The target is shikimate kinase from Lachnospiraceae.

Target sequence: MQIYLIGFMGTGKTSTGEALSKLTGRELFDTDDLIVSQERKSITEIFKESGEEGFREIETGVFKKLSEKQGNSIISCGGGAPLREKNVSYMKKNGTVVRLTATAETVYDRVKGDTLRPLLQAKDPLERIKTLMNQREEAYSAAADITVETDDKTPEEVAAIICESLTK

Starting nanobody sequence: EVQLVESGGGLVQAGGSLRLFCAASGFTVSGVDIAWLRQAPGKRREWVALIFDDDTTSYADSVKDRFTISRDNAKNTVSLQMNSLKPEDTAIYFCARIFDQRYILWGQGTQVTVSS

Co-folded model of the target and the binder:
């Protein structure tokens, strides 16, 4: 049974995935890395050749292949992946979808050091984060089997909560 | 294949104006985030202006009130009107498409040179 981590940027998917991997002994994969490995092209090259829809079809193909495996991996999903219902269907075939959440304030604090992020160029970055989070709320909520808040918790604490939820 | 192509650069005297154009092919500029960035000689690339999918705009402090970014859906372009130009505005100007919070597609750039 796979564990699929979903959530908005800055909710701690990578750090939680690493902590969960250490705690469970499960191997961690990132869907963007899987796309790059499969296509032998960067995300930028894929987009340039095939556009947005081409990238999304390739991404869905990665989830299809993951759904066909017998495995116990942790899958860190790209932020846009849960927006396509077909991707979520594949995740639920052989896994549990775990949503990580954080307040917009926590997200802002976590990402503000990465000056290359375009959302930090908004007139009011905090309000832009709230807007983007609200736009995705319905899709993320519908996809999730388990939701875990990450505000004021270490990745190790979040990983422990995930493990406890899965054994119940 | 998708592409962005900048045009409208050139040499202008300080205090003058230029209008840059960013033409998209393979996708529509409607409903996407587009940015203008620039790179001065010996400096890192810096953002200049951004127009979001909902047509709200943002500007770097150094160009605020002098530059205006706008979208023309009929021509499938984004433009940058640059007024009151200063020698410090001399740079190669790039347009870029933003996708999933990254600059996913770049044009080749257009040179703007502001003489004193």
């Amino acid at each position: 049974m796979q564990i699929y981590l979903i959530g908005f940027m800055g909710t701690g998917k990578t750090s939680t995935g690493e902590a969960l991997s250490k705690l469970t002994g499960r191997e961690l994969f990132d869907t963007d890395d899987l796309i790059v490995s499969q296509e032998r092209k960067s995300i930028t090259e894929i987009f340039k050749e095939s556009g947005e829809e081409g990238f999304r079809e390739i991404e869905t193909g990665v989830f299809k292949k993951l759904s066909e495996k017998q495995g116990n991996s942790i899958i860190s999903c790209g932020g846009g992946a849960p927006l396509r219902e077909k991707n979520v269907s594949y995740m639920k075939k052989n896994g549990t979808v775990v949503r990580l959440t954080a307040t917009a304030e926590t997200v802002y604090d976590r990402v503000k050091g990465d000056t290359l992020r375009p959302l930090l160029q908004a007139k009011d970055p905090l309000e832009r984060i709230k807007t983007l989070m609200n736009q995705r709320e319905e899709a993320y909520s519908a996809a999730a089997d388990i939701t875990v808040e990450t505000d004021d918790k270490t990745p190790e604490e979040v990983a422990a909560i995930i493990c406890e939820s899965l054994t119940k | 294949e998708v592409q962005l192509v900048e045009s409208g650069g050139g040499l202008v005297q300080a205090g003058g104006s230029l209008r840059l154009f960013c033409a998209a092919s393979g996708f529509t500029v409607s409903g996407v985030d587009i940015a203008w960035l620039r790179q001065a000689p010996g400096k890192r690339r810096e953002w200049v202006a951004l127009i979001f999918d909902d047509d709200t705009t943002s500007y770097a402090d150094s160009v605020k009130d002098r530059f205006t970014i706008s979208r023309d859906n009929a021509k499938n372009t984004v433009s940058l009107q640059m007024n009151s130009l200063k020698p410090e505005d001399t740079a190669i100007y790039f347009c870029a498409r933003i996708f999933d919070q990254r600059y996913i597609l770049w044009g080749q750039g257009t040179q703007v040179t502001v003489s004193s």

Every structure, gain, loss and tie described here is computed rather than measured.

Problem: What do Phe52Glu, Asp100Glu and Arg102Tyr do to the starting binder?

Solution: The design ranks far worse. Binder Glu100 keeps the salt bridge to target Arg56, but Tyr102 reduces the one with target Asp32 to a hydrogen bond. Binder Glu52 pairs with target Arg128, while the binder's Asp53 and Asp54 let go of it. Lost charge pairing may be the cost, though no single replacement can be blamed.

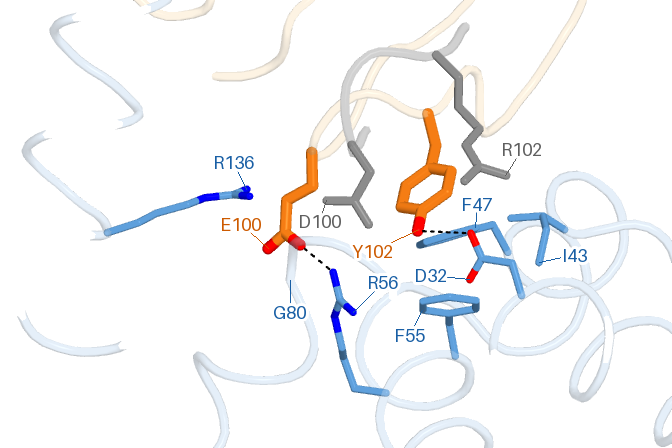
Arg102Tyr and Asp100Glu near target Asp32, Phe47 and Arg56, with old side chains gray, new ones orange and target residues blue. Throughout, dashed lines are the polar contacts of just the one model drawn; the discussion ignores those that don't recur across predictions.

Problem: How does the starting binder fare with Asp53Asn, Arg97Tyr and Phe99Asp?

Solution: These are expected to hurt greatly. Binder Phe99 lies against target Phe47, Glu52, Phe55 and Arg56. Aspartate covers less of this patch, brings negative charge near Glu52 and takes over Arg56 from binder Asp100. Binder positions 53 and 97 also lose their salt bridges to target Arg128 and Glu52, so both packing and charge probably suffer.

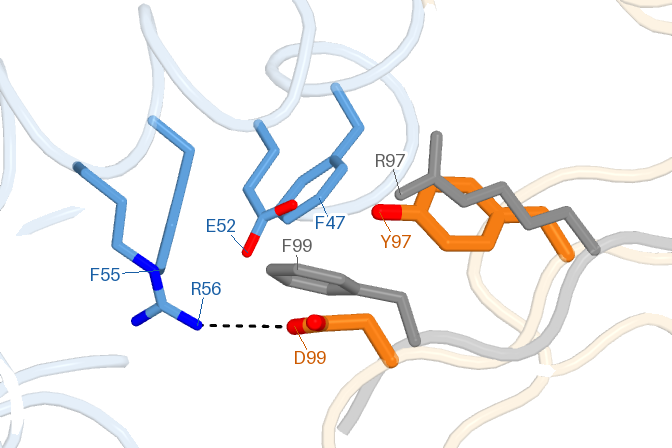
Phe99Asp and Arg97Tyr beside target Phe47, Glu52, Phe55 and Arg56.

Problem: What happens with Ile104Leu alone, in the binder's CDR3 loop?

Solution: It ranks worse than the start. Leucine keeps isoleucine's contacts with target Ile43 and Phe47 and adds packing and a backbone hydrogen bond with Thr44, while binder Val2 loses touch with Phe47. These contacts do not clearly explain the drop.

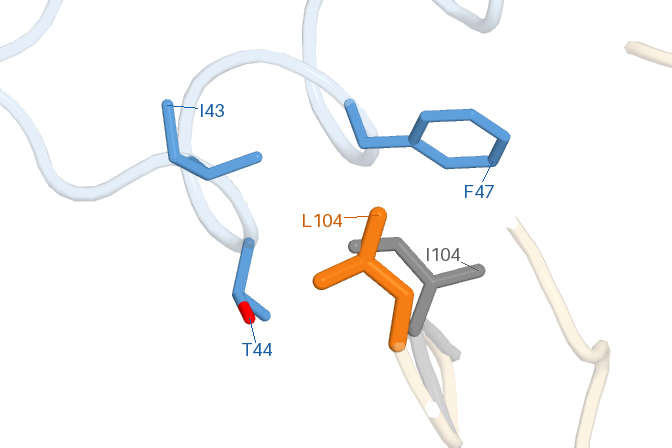
Ile104Leu with target Ile43, Thr44 and Phe47.

Problem: What follows from combining Asp54Asn, Ser58Tyr and Ile98Tyr?

Solution: The result ranks far worse than the start. Originally, binder Asp54 pairs with target Arg128, Ser58 bonds to the backbone of target Gln121, and Ile98 rests on target Pro118. The variant cannot be placed reliably, so its contacts are unknown.

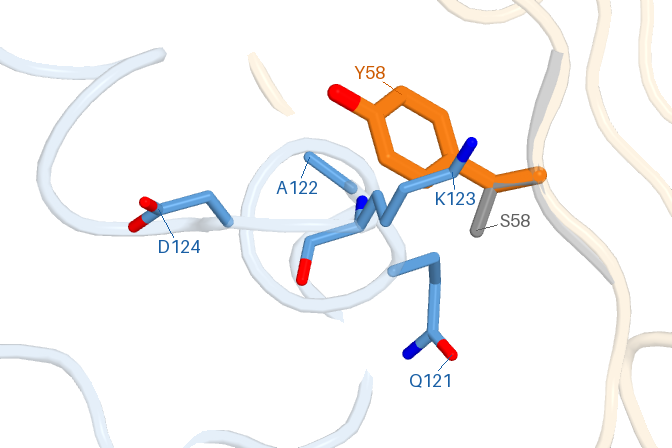
Ser58Tyr, laid onto the earlier design's pose, near target Gln121, Ala122 and Lys123.

Problem: How does Ser58Asn, in the binder's CDR2 loop, compare with the start?

Solution: It ranks about the same and is not kept. Asparagine preserves the hydrogen bond to the target's Gln121 backbone and touches Lys123 instead of Ala122. Binder Asp54 loses its salt bridge to target Arg128, which suggests that this pairing is dispensable.

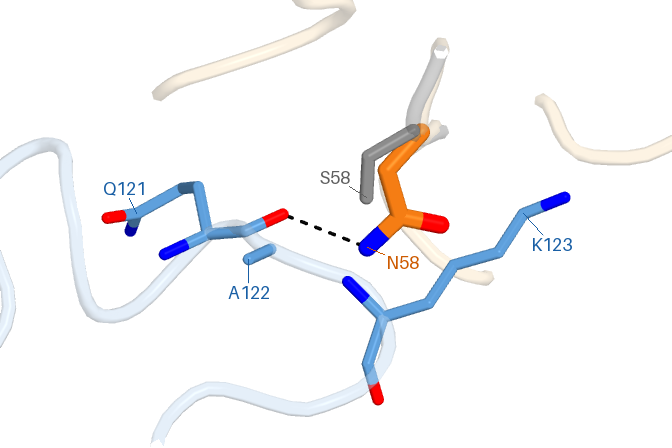
Ser58Asn beside target Gln121, Ala122 and Lys123.

Problem: What is the effect of Asp54Asn, Phe99Ser and Gln101Lys?

Solution: Against the start, they are expected to hurt badly, and no dependable pose emerges. Serine removes the binder ring that meets target Phe47 and Phe55. Lysine puts a charge where binder Gln101 touches the target's nonpolar Met9 and Leu119 and bonds to the Leu119 backbone. Either could matter, as could the charge lost near target Arg128.

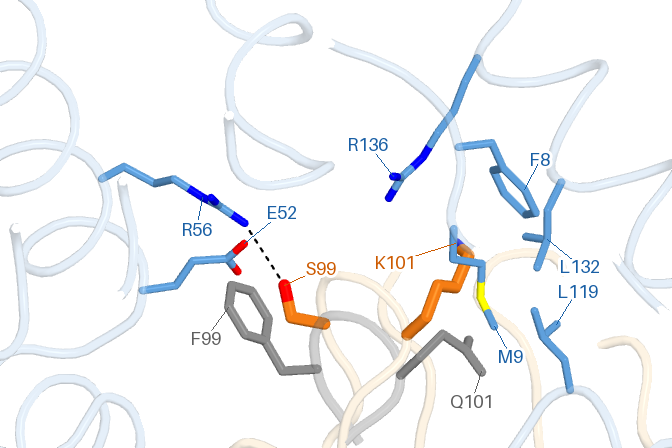
Gln101Lys and Phe99Ser near target Met9, Glu52, Arg56 and Leu119.

Problem: What does Tyr103Gly do in the binder's CDR3?

Solution: This design ranks worse than the start. Tyrosine lies against target Pro118, whereas glycine makes no lasting contact. Aromatic rings stack well on proline, so losing that surface is a likely cause, perhaps along with a more flexible loop.

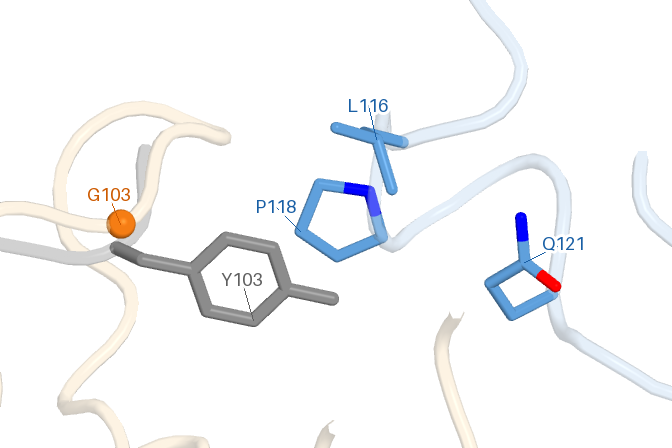
Tyr103Gly with target Leu116, Pro118 and Gln121.

Problem: Where do Asp100Ile, Tyr103Asp and Leu105Thr leave the binder?

Solution: It ranks far worse than the start. The replacements remove the charge that pairs with target Arg56, the ring on target Pro118 and the leucine against target Lys48. The modelled pose is too uncertain to show what takes their place.

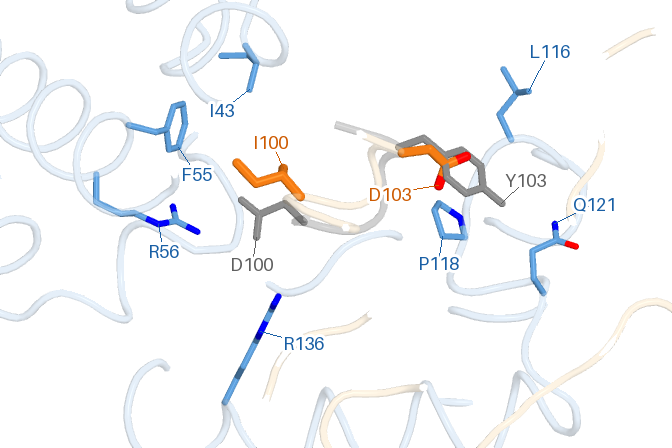
Asp100Ile and Tyr103Asp near target Arg56, Pro118 and Gln121.

Problem: What does Ser58Tyr do by itself?

Solution: It is expected to hurt relative to the start. The ring touches target Ala122 and Lys123, but serine's hydrogen bond to the Gln121 backbone disappears. Binder Gln101 also loses its bond to the backbone of target Leu119. The added surface apparently does not repay these losses.

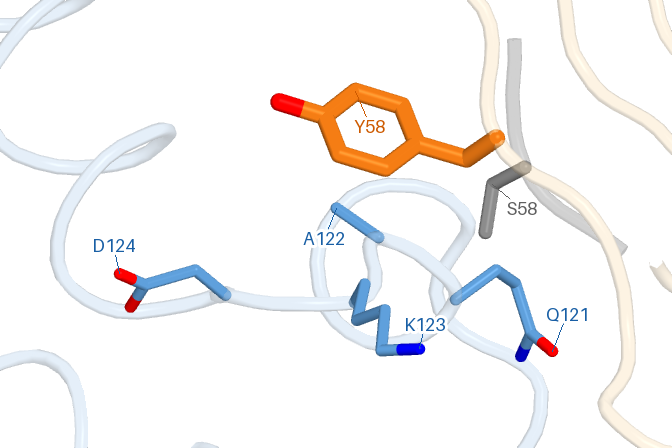
Ser58Tyr beside target Gln121, Ala122, Lys123 and Asp124.

Problem: And Ser58Phe, the same ring without a hydroxyl?

Solution: This also ranks worse than the start. Phenylalanine meets target Ala122 and Lys123 without bonding to the backbone. Binder Lys64 comes near the like-charged target Lys123, and binder Asp54 releases target Arg128. Since asparagine is tolerated and neither ring is, position 58 seems to favor a compact hydrogen bond donor.

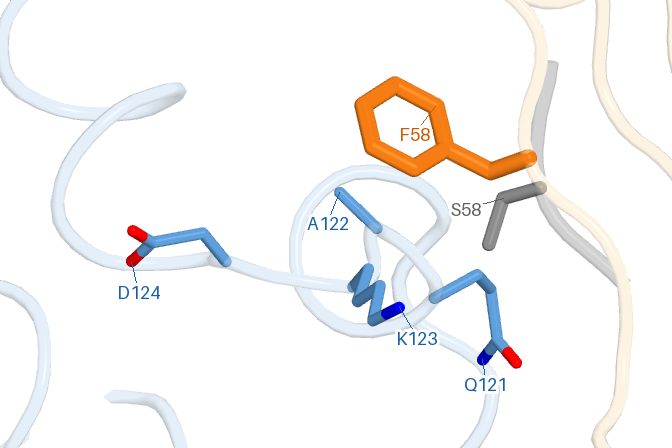
Ser58Phe beside target Gln121, Ala122, Lys123 and Asp124.

Problem: What comes of Asp33Glu in CDR1 with Phe52Tyr and Thr56Ser in CDR2?

Solution: The design ranks better and becomes the best design so far, so all three carry forward. Binder Asp33 only grazes target Arg128, but the longer Glu33 forms a salt bridge with it, replacing those from binder Asp53 and Asp54. Binder Tyr52 stays against Arg128 but leaves target Ala122, and position 56 still has no steady contact. Binder Ser58 moves its hydrogen bond to the backbone of target Lys123, which binder Lys64 also approaches. Glutamate's reach may explain the gain, but it is not tested alone.

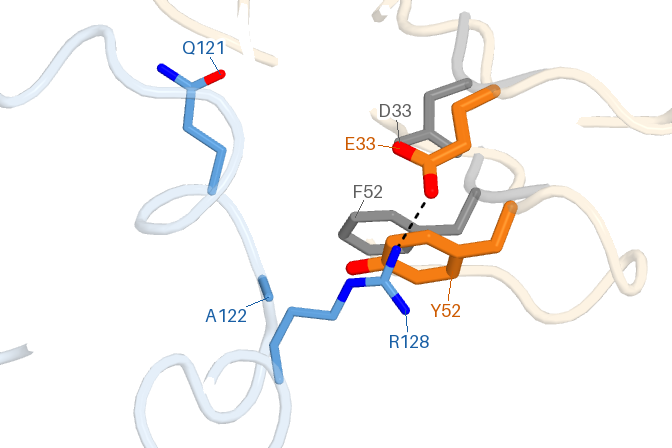
Phe52Tyr and Asp33Glu with target Gln121, Ala122 and Arg128.

Problem: What happens when Arg97Tyr, Phe99Met and Ile104Glu are added to this design?

Solution: Together they are expected to hurt. Binder Met99 covers much the same patch as phenylalanine, while Tyr97 trades the salt bridge with target Glu52 for a hydrogen bond. Binder Glu104 bonds to target Thr44 but leaves Ile43 and sets a charge beside Phe47, plausibly a poor match for that nonpolar surface.

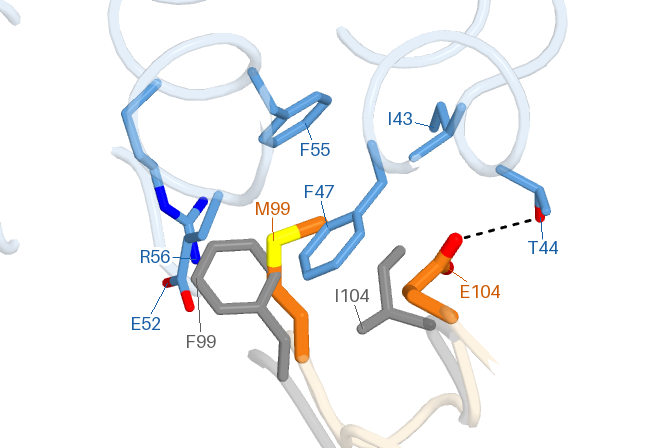
Phe99Met and Ile104Glu near target Ile43, Thr44, Phe47 and Phe55.

Problem: How do Leu50Arg, Ser58Tyr and Tyr103Ile compare with the best design so far?

Solution: They rank far worse. Binder Leu50 rests on target Gln121; arginine bonds to the backbone there and at Pro118, but approaches the target's positive Arg128. Binder Tyr58 gives up the bond to target Lys123. Binder Ile103 only brushes target Pro118 and lacks the hydrogen bond that tyrosine now makes to Gln121. Any of these may contribute.

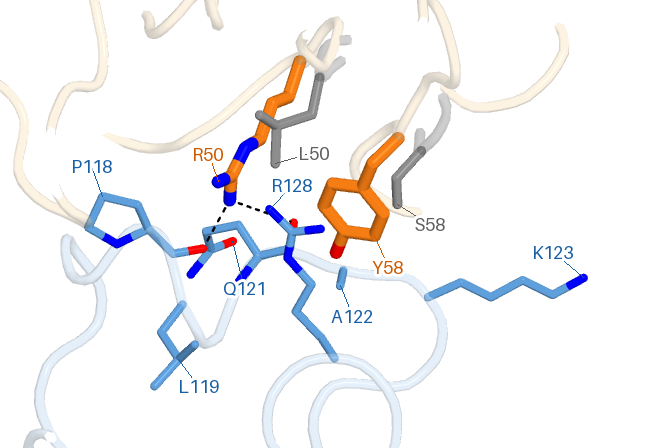
Ser58Tyr and Leu50Arg near target Pro118, Gln121, Lys123 and Arg128.

Problem: What does Ile104Leu do on the best design so far?

Solution: Once more it ranks worse. Leucine retains target Ile43 and Phe47 and adds Thr44, so the contacts offer no clear reason. The repeated result suggests that isoleucine's branching close to the backbone suits this loop.

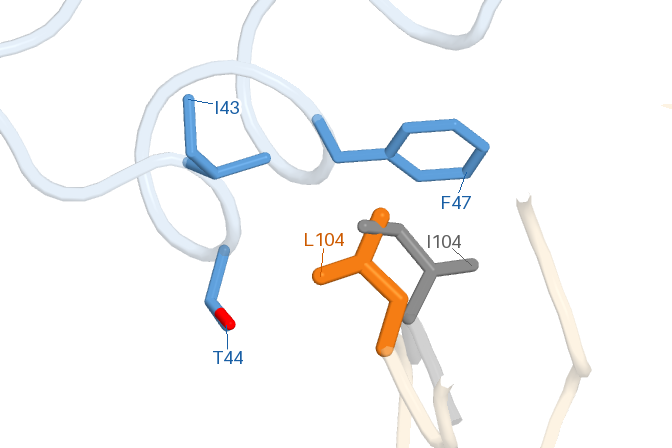
Ile104Leu against target Ile43, Thr44 and Phe47.

Problem: What is the effect of Arg102Lys in the binder's CDR3?

Solution: The replacement is expected to hurt. Arginine forms a salt bridge with target Asp32, while lysine makes only glancing contact with Asp32 and Pro118. Positive charge alone seems insufficient, and arginine's longer reach and broad, flat tip probably matter.

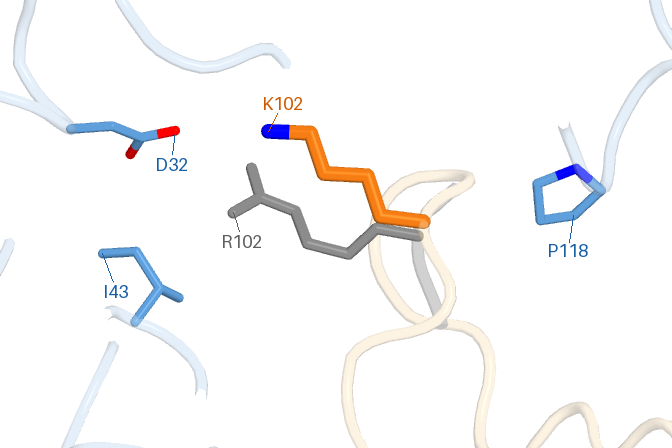
Arg102Lys with target Asp32, Ile43 and Pro118.

Problem: How does the binder respond to Tyr103Trp?

Solution: It ranks better, and Trp103 joins the best design so far. Tryptophan stays on target Pro118, lies against Gln121 instead of hydrogen bonding to it, and bonds to the Leu116 backbone. Binder Arg102 also gains contact with target Ile43. A broader ring with its own hydrogen bond donor appears to fit this target loop well.

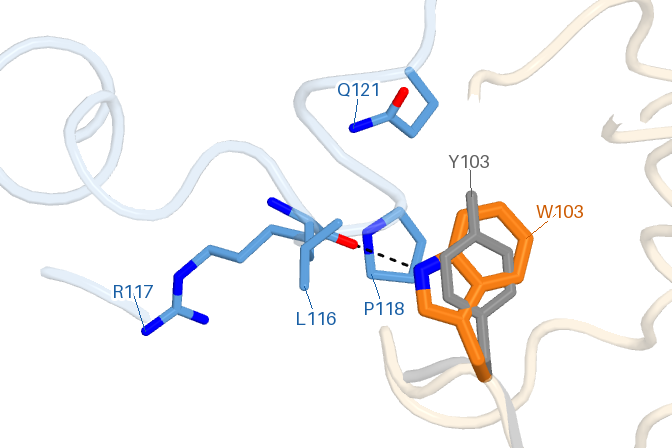
Tyr103Trp beside target Leu116, Arg117, Pro118 and Gln121.

Problem: What do Tyr52Ser, Ser58Thr and Ile98Arg do to that design?

Solution: The combination ranks far worse. Binder Ser52 scarcely reaches target Arg128, Thr58 touches target Ala122 without the bond to Lys123, and binder Arg98 remains on target Pro118. The whole binder shifts, bringing its framework against target Thr115, while its Glu33 loses target Arg128 and its Val2 loses target Phe47 and the backbone bond to Lys48. Which replacement drives the shift is unclear.

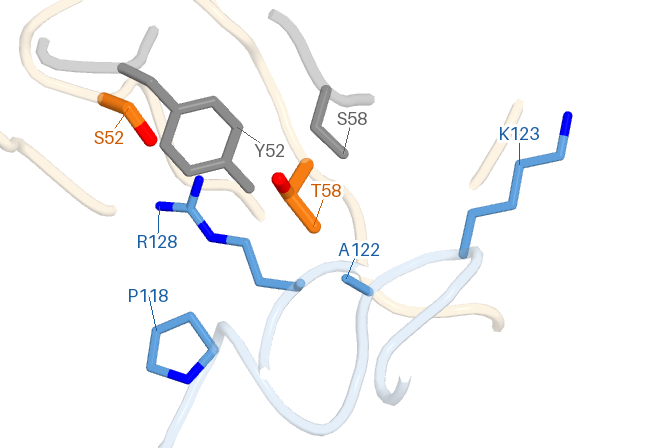
Ser58Thr and Tyr52Ser near target Ala122, Lys123 and Arg128.

The best design overall carries Asp33Glu, Phe52Tyr, Thr56Ser and Tyr103Trp. It ranks far better than the start, and its interface is predicted with confidence.

Final sequence: EVQLVESGGGLVQAGGSLRLFCAASGFTVSGVEIAWLRQAPGKRREWVALIYDDDSTSYADSVKDRFTISRDNAKNTVSLQMNSLKPEDTAIYFCARIFDQRWILWGQGTQVTVSS

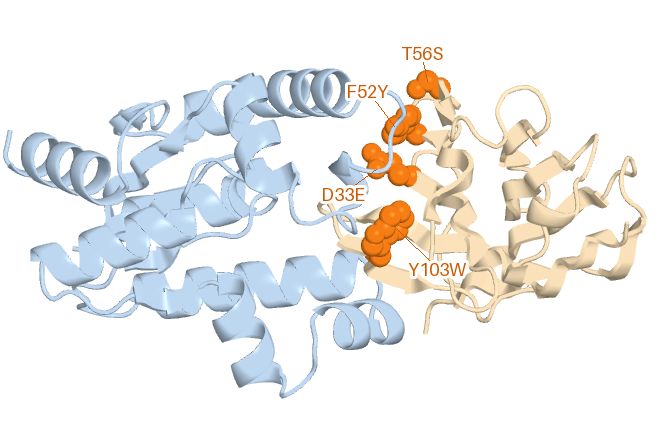
The final complex, with the target pale blue, the binder pale orange and side chains that differ from the start as orange spheres.

The predictions favor a binder whose CDR3 combines nonpolar packing with matched charges. Its Phe99 and Ile104 cover the target patch of Ile43, Phe47 and Phe55, while its Arg97, Asp100 and Arg102 pair with target Glu52, Arg56 and Asp32, respectively. Binder position 103 does best with a large aromatic, especially tryptophan, joining Ile98 on target Pro118, and binder Gln101 bonds to the backbone of target Leu119.

Elsewhere, the favored design meets target Arg128 with glutamate at 33 and an aromatic ring at 52, keeps a small polar residue at 58 to bond with the target backbone, and holds target Lys48 with its Val2 and Leu105. The predictions disfavor rings at binder position 58, lysine at 102, glycine at 103 and leucine at 104. On the weaker evidence of combined replacements, they also disfavor small polar residues at 99 and like charges beside target Glu52 or Arg128.